# Designing a minibinder against ribosomal RNA methyltransferase H

The target is ribosomal RNA large subunit methyltransferase H, from Bacillota.

Target sequence: MMKVIAVGKIKENSLQKLIVEYVKRIKGYHKIEIIEVEDQRISKNSNDSLDQKIKEEEALRLTGKIKDNDYVILFDLHGQSYDSFTFSQLLEKAMVHTQGSIVFVIGGSLGLGNSILQRANARVKLSAFTFTHQHVRLLVLEQIYRAFKIMHNETYHK

Starting binder: NRYREVAERAIPRLERLLRGDPTEVEARFFRQFIELFRRYLRGEAIDAEARRAMLEVLDQEARYRARQ

Predicted complex (target, then binder):
Amino acid sequence: MMKVIAVGKIKENSLQKLIVEYVKRIKGYHKIEIIEVEDQRISKNSNDSLDQKIKEEEALRLTGKIKDNDYVILFDLHGQSYDSFTFSQLLEKAMVHTQGSIVFVIGGSLGLGNSILQRANARVKLSAFTFTHQHVRLLVLEQIYRAFKIMHNETYHK
Amino acid sequence: NRYREVAERAIPRLERLLRGDPTEVEARFFRQFIELFRRYLRGEAIDAEARRAMLEVLDQEARYRARQ
């Protein structure tokens, strides 16, 4: 079982349509579901202390959806860089060796709190450019789909 | 201001990334934000939803760079 656990909702219709399409493509290979946890409303007058508190509250909501035997892949701008091939290798090894679900985690607009960073089994950077969490969700789903195409020796159109 | 400076620096980075070997979704996003940043810098009209998404990306990029 694969789960994408993400903070917040997709508000842009064009992103929603593409997300639905990529979920459909992945379901041809493996069971997958998307679980959304609530974000915190960000104040105009936020500071570093308030931001860290919000990030940790979001992190606790994320960790609350994860079982002890799950393999956690966290999408993190400070993580290890992966291309589609190396990401497919990571995913394939996780699928062979994990007793629980494979859980893909995407943080909110403020980033990732300490509790989820400590829980992660792998911290992955898929893009050299910083996008919103909504855009990252589509990028992550595309990379999961590409990983299955690579595992099955199928051509993926770029 | 800060967002304009961020946008000016982002365009050549996105152009380099687009000339690499991006995925289909990456290429879509790189082209989209290059066009939005260019319109922003030129003072051209941007629809409200696209402007909101663009400014959110600029804010994220500014925060990421400040932490480096």

All structures and binding effects here are computed predictions, not measurements.

## Round 1

How does F37R/A53I change binding to the target?

Result: It erodes predicted binding, so the starting binder remains the template. In the binder's second helix, F37 rests against target F129, which arginine only grazes. I53, in the third helix, meets target E12, while binder E61 loses its packing on F129 and a hydrogen bond to target T130. A charge may suit F129's greasy ring poorly.

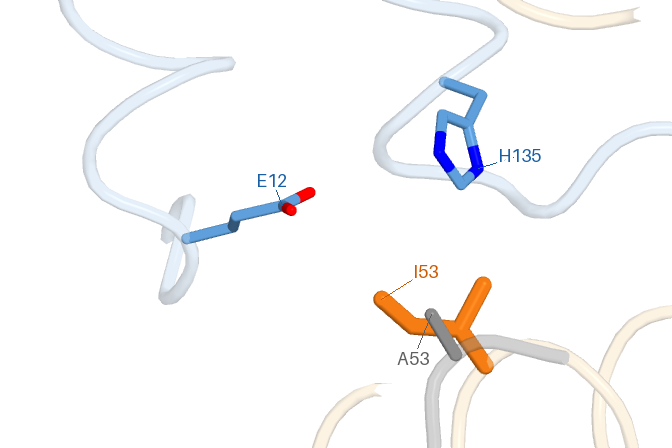
A53I with target E12 and H135; in close-ups the old side chain is gray, the new one orange and target residues blue. These views use one predicted model apiece and draw its polar contacts as dashes; some don't hold up in repeat predictions, and the text doesn't count them.

## Round 2

Does A10P/L14A/D21N bring stronger binding than the template's?

Result: No, predicted binding weakens sharply, with no reliable placement of the binder. Proline may distort the first helix, alanine shortens a side chain lying on target F129, and asparagine lacks the charge for loop residue D21's salt bridge to target K158. Any could contribute.

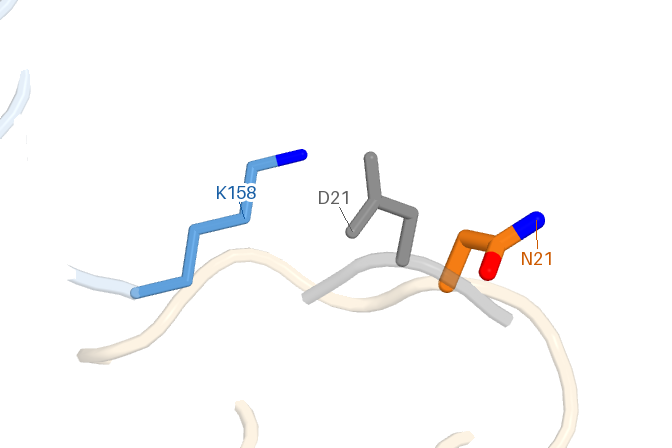
D21N, overlaid on the template's pose, with target K158.

## Round 3

Imagine the template with only E56A/Y64G changed. How would its affinity compare?

Result: Predicted affinity is roughly unchanged, and the template stays. In the third helix, E56's contact with target T132 fades, and glycine gives up Y64's faint touches around target L77 and H78. Neither side chain seems essential at this stage.

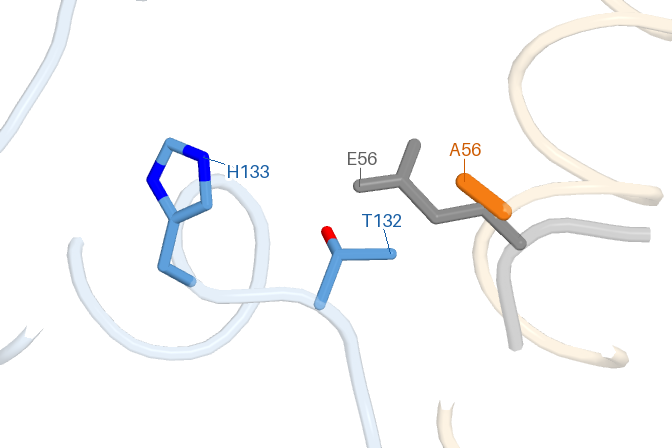
E56A with target T132 and H133.

## Round 4

If we make R13W/V25N, do we lose affinity?

Result: Yes, predicted affinity falls steeply. V25, early in the second helix, nestles among target Y22, L138, L139 and E142. Asparagine hydrogen-bonds to Y22 and E142 but loses L139. Tryptophan trades R13's hydrogen bond to the backbone of target A128 for contact with F129, and the binder shifts. The new polar bonds may be poor compensation for a snug hydrophobic fit.

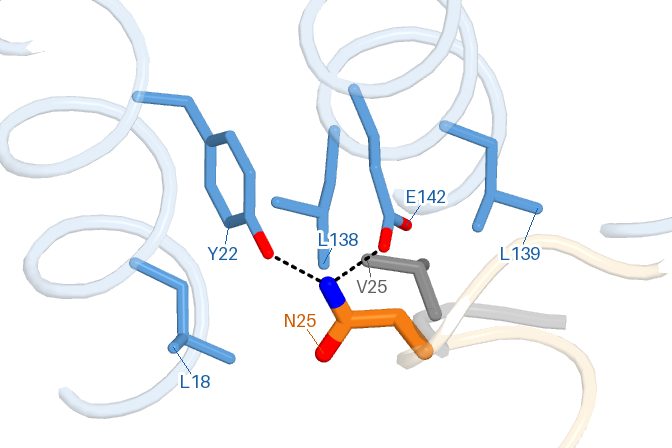
V25N with target L18, Y22, L138, L139 and E142.

## Round 5

Does L14F/V25Y/F29M make the binder less effective?

Result: Yes, far less effective in the prediction, which finds no dependable binding mode. All three replacements alter hydrophobic contacts: L14 on target F129, V25 in its niche, and F29 among target L15, F131, H135, L138 and L139. The new side chains are still largely nonpolar, so shape is a plausible problem.

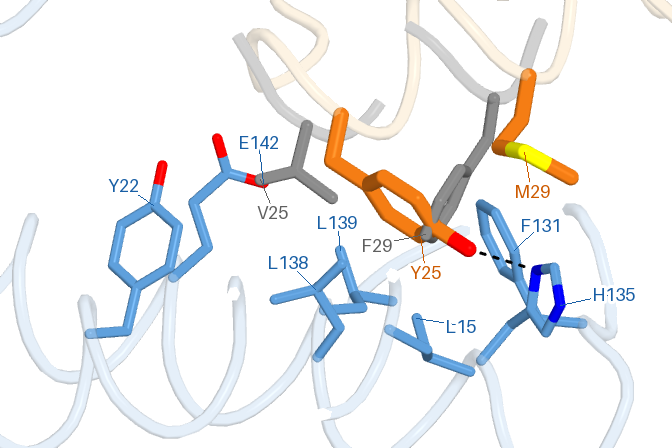
V25Y/F29M with target L15, Y22, F131, H135, L138, L139 and E142.

## Round 6

What does A10L/F29R do to binding?

Result: It greatly erodes predicted binding, leaving the binder's position uncertain. A10 only brushes target F129, whereas F29 sits deep in a mostly hydrophobic patch. Burying a charge there is the likelier cost, though leucine could also crowd position 10.

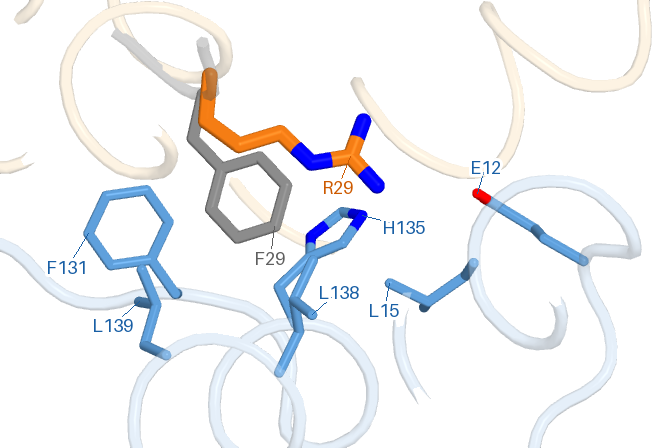
F29R with target E12, L15, F131, H135, L138 and L139.

## Round 7

Does R63E/Y64F strengthen binding?

Result: No, predicted binding about matches that of the template, which stays. Position 63 makes no lasting target contact with either charge, and F64 loses only tyrosine's marginal ones. This end of the third helix appears tolerant.

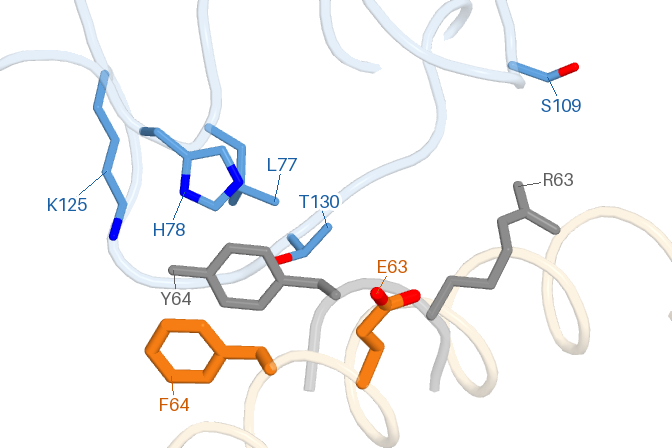
R63E/Y64F with target L77, H78, S109, K125 and T130.

## Round 8

Suppose the binder differs only by L17E/T23Q/R67W. How does its affinity compare?

Result: Predicted affinity is lower. Glutamate loosens L17's contact with target A128. In the loop, glutamine swaps T23's hydrogen bond to target E142 for bonds to target S84 and Q143, while W67 reaches target H78. The lost E142 bond may matter, and the added contacts do not rescue the design.

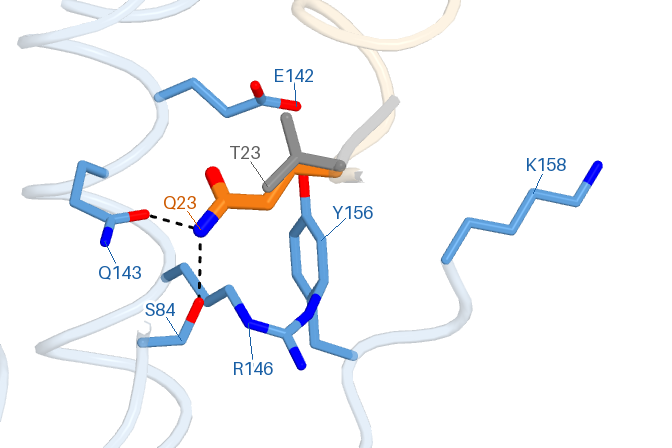
T23Q with target S84, E142, Q143, R146, Y156 and K158.

## Round 9

Do we give up affinity with F29L/F30L/Q60K?

Result: No, we gain predicted affinity, and this becomes the template. L29 keeps target F131 and H135, though it touches fewer residues than phenylalanine. L30 reaches target F129 as well as F131, and K60 adds a hydrogen bond to F131's backbone. Binder E26 also bonds to target S127, while E61 loses some contact. Smaller hydrophobes may seat the second helix better, but the credit is shared.

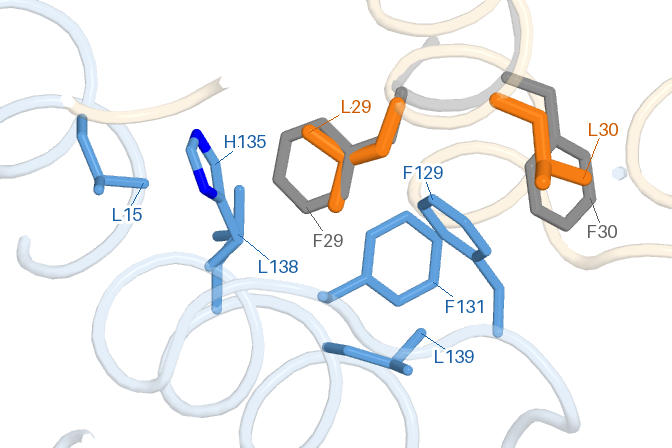
F29L/F30L with target L15, F129, F131, H135, L138 and L139.

## Round 10

Does E24R/E56N leave the binder less effective?

Result: Yes, it is predicted to bind less well. Arginine removes a like-charge pairing with target E142 and keeps the backbone hydrogen bond to it, but now lies against positive target K158. N56 loses E56's packing on target T132 and its bond to H133. One repulsion may have replaced another, and position 56 may matter more in this template.

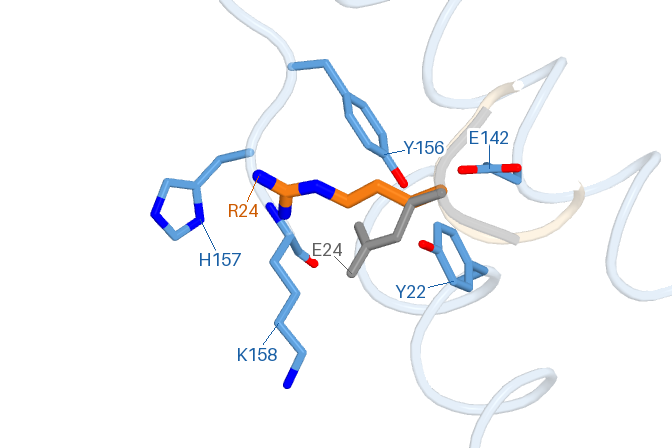
E24R with target Y22, E142, Y156, H157 and K158.

## Round 11

How is binding affected by E26H/L29R/V57M?

Result: Predicted binding drops drastically, and no credible complex emerges. In the template, E26 bonds to target S127, V57 lies on target F129 and F131, and L29 meets F131 and H135. Arginine at 29 again accompanies a collapse, consistent with a poorly buried charge, although it is never tested alone.

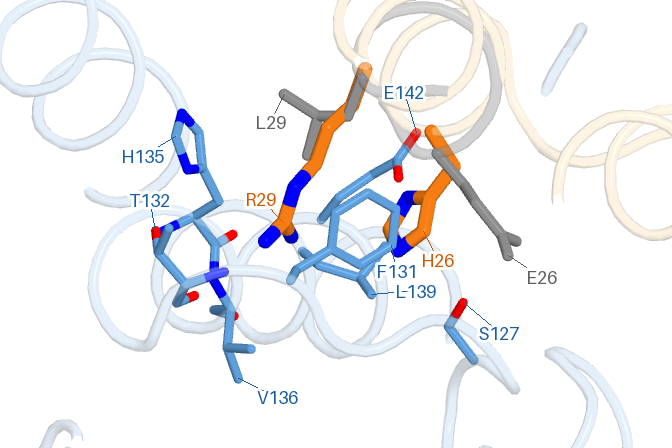
E26H/L29R, overlaid on the template's pose, with target S127, F131, T132, H135, V136, L139 and E142.

## Round 12

Does L17R/A53V bring about stronger binding?

Result: Yes, stronger binding is predicted, and both replacements enter the template. R17 lets go of target A128, and V53 only skims target T132 and H135. Elsewhere, binder E61 regains target F129 and bonds through its backbone to T130, while binder E49 no longer sits near the like-charged target E12. The replaced residues' own contacts do not explain the gain.

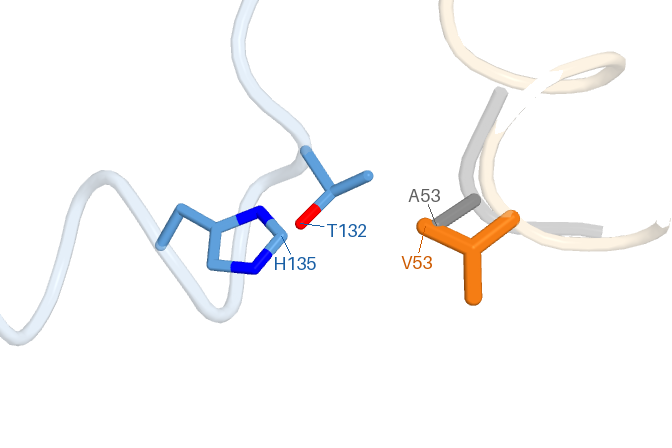
A53V with target T132 and H135.

## Round 13

Picture the template carrying R28M/L29F/Q32Y. Where would its affinity stand?

Result: Predicted affinity is comparable, so the template is kept. M28 settles on target L18, which arginine hardly reached, and F29 adds target L15 and L138. Position 32 stays off the interface. Broader hydrophobic contact brings no net benefit here.

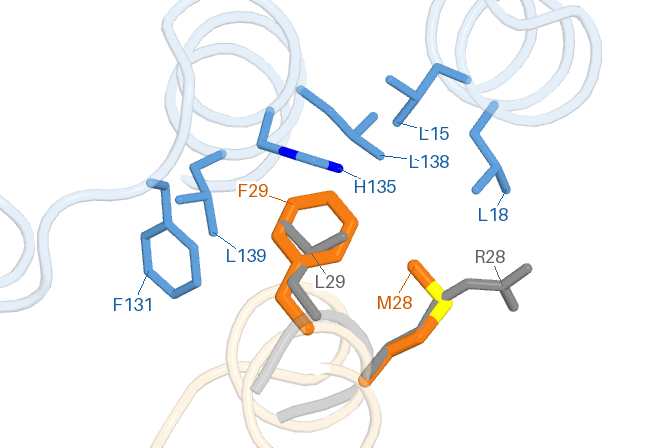
R28M/L29F with target L15, L18, F131, H135, L138 and L139.

## Round 14

If we make L14A/R28M/L29F, does affinity suffer?

Result: Yes, predicted affinity falls. A14 still meets target F129 and F29 adds target L138, but M28 only grazes target L18, and binder E61 loses its hold on F129 and a bond to T130. Comparison with round 13 points to the shortened side chain at 14, though Q32Y is also absent.

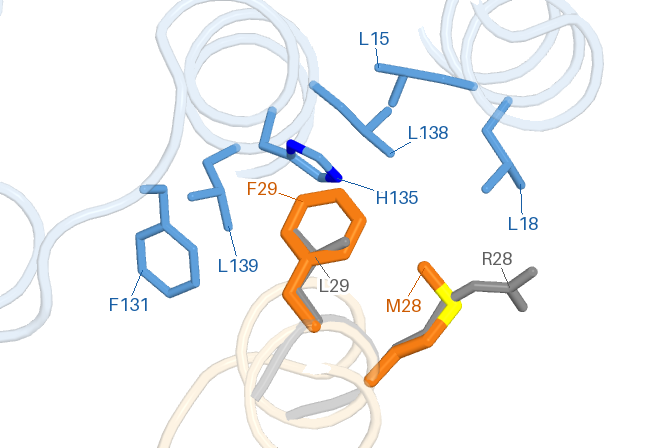
R28M/L29F with target L15, L18, F131, H135, L138 and L139.

## Round 15

Does R28M/F33W render the binder less effective?

Result: No, it is predicted to be more effective and becomes the template. M28 lies against target L18. W33 retains phenylalanine's contacts with target F129, F131 and H135, adds T132, and hydrogen-bonds to H135, as an indole NH can. Binder K60 switches its bond to the backbone of target S109, and binder Y64 meets target A128. Tryptophan is a plausible driver, since earlier designs with R28M gain nothing, but it is not isolated.

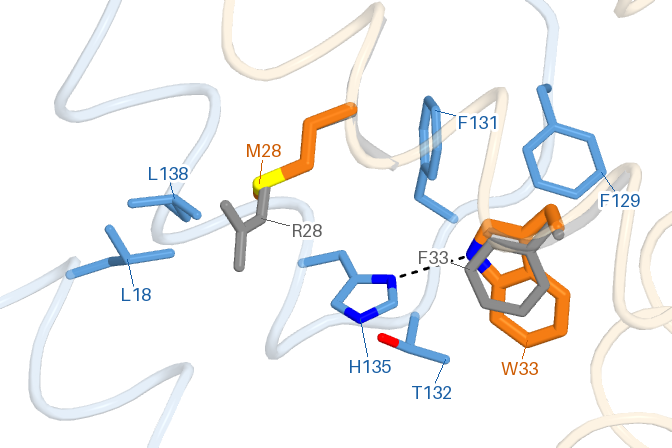
R28M/F33W with target L18, F129, F131, T132, H135 and L138.

## Round 16

How does E24N/L30F/E61D alter binding?

Result: It severely erodes predicted binding, with no trustworthy pose. In the template, E24's backbone bonds to target E142, L30 lies on target F131, and E61 packs against target F129 while hydrogen-bonding to T130. Aspartate may be too short for those bonds, or phenylalanine may crowd the neighboring W33.

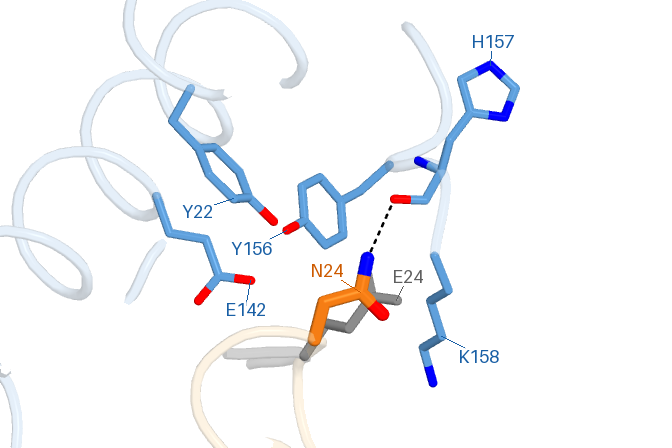
E24N with target Y22, E142, Y156, H157 and K158.

## Round 17

Does V25R/E61Y give stronger binding than the template?

Result: No, predicted binding is much weaker, and the binder finds no convincing position. Arginine puts a long, charged side chain into valine's niche by target L138 and L139, while tyrosine is unlikely to reproduce E61's bonds to target T130. Either change could be responsible.

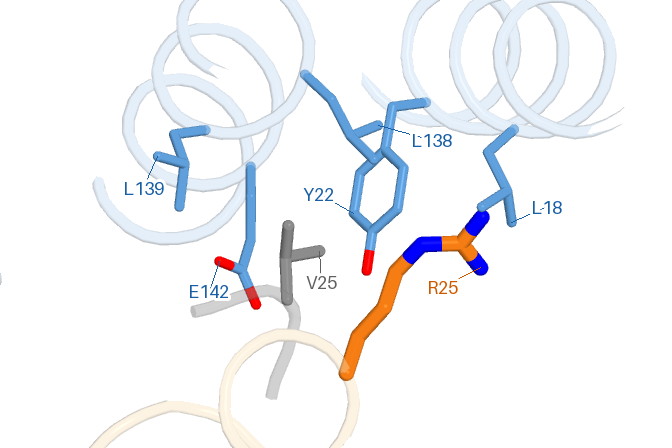
V25R, overlaid on the template's pose, with target L18, Y22, L138, L139 and E142.

## Round 18

Imagine changing only L29F/V57I. How would affinity compare?

Result: Predicted affinity is far lower. F29 adds target L138, but I57 moves to target T132, giving up valine's contact with F129 and its backbone bond to T130. Binder W33 loses F129, T132 and its hydrogen bond to H135. F29 is tolerated alongside F33 in earlier designs, so extra bulk around the larger tryptophan may be the trouble.

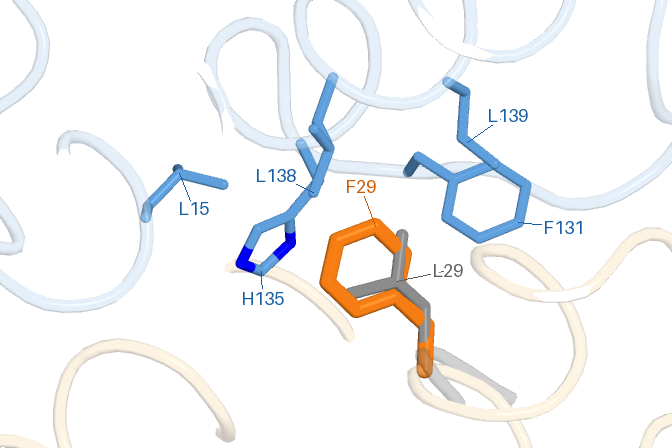
L29F with target L15, F131, H135, L138 and L139.

## What this target wants

The best design comes from round 15 and carries L17R/R28M/F29L/F30L/F33W/A53V/Q60K. It is predicted to bind far better than the starting binder, with a confidently modelled interface.

Final binder: NRYREVAERAIPRLERRLRGDPTEVEAMLLRQWIELFRRYLRGEAIDAEARRVMLEVLDKEARYRARQ

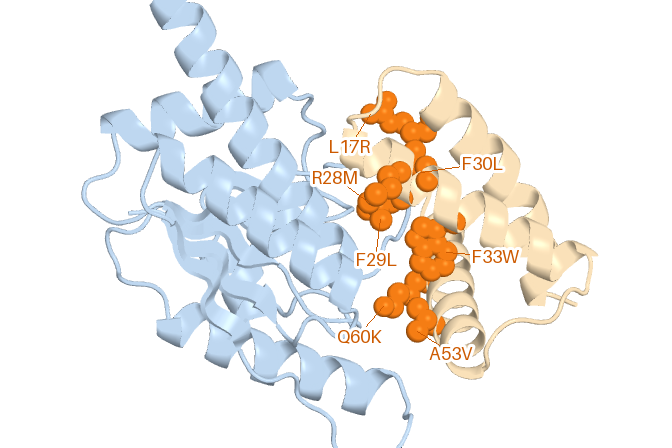
The whole final complex, with the target pale blue, the binder pale orange and side chains that differ from the start as orange spheres.

The predictions favor a closely fitted hydrophobic face against the target's F129–F131 loop and the helix bearing H135, L138 and L139. On the binder, that means compact valines at 25 and 57, leucines at 14, 29 and 30, phenylalanine at 37, methionine at 28 against target L18, and tryptophan at 33, which both packs and hydrogen-bonds to target H135.

Polar contacts frame this face. Binder T23 and the backbones of residues 24 and 25 hold target E142, E61 engages target T130, and K60 reaches the backbone of target S109. Positions 32 and 63 appear permissive.

The predictions argue against arginine at 29 or 37, polar or bulky residues at 25, trimming L14, replacing E61, and enlarging the neighbors of W33. These preferences are inferred from replacements made in combination, but across the rounds a good fit appears to count for more than simply adding contacts.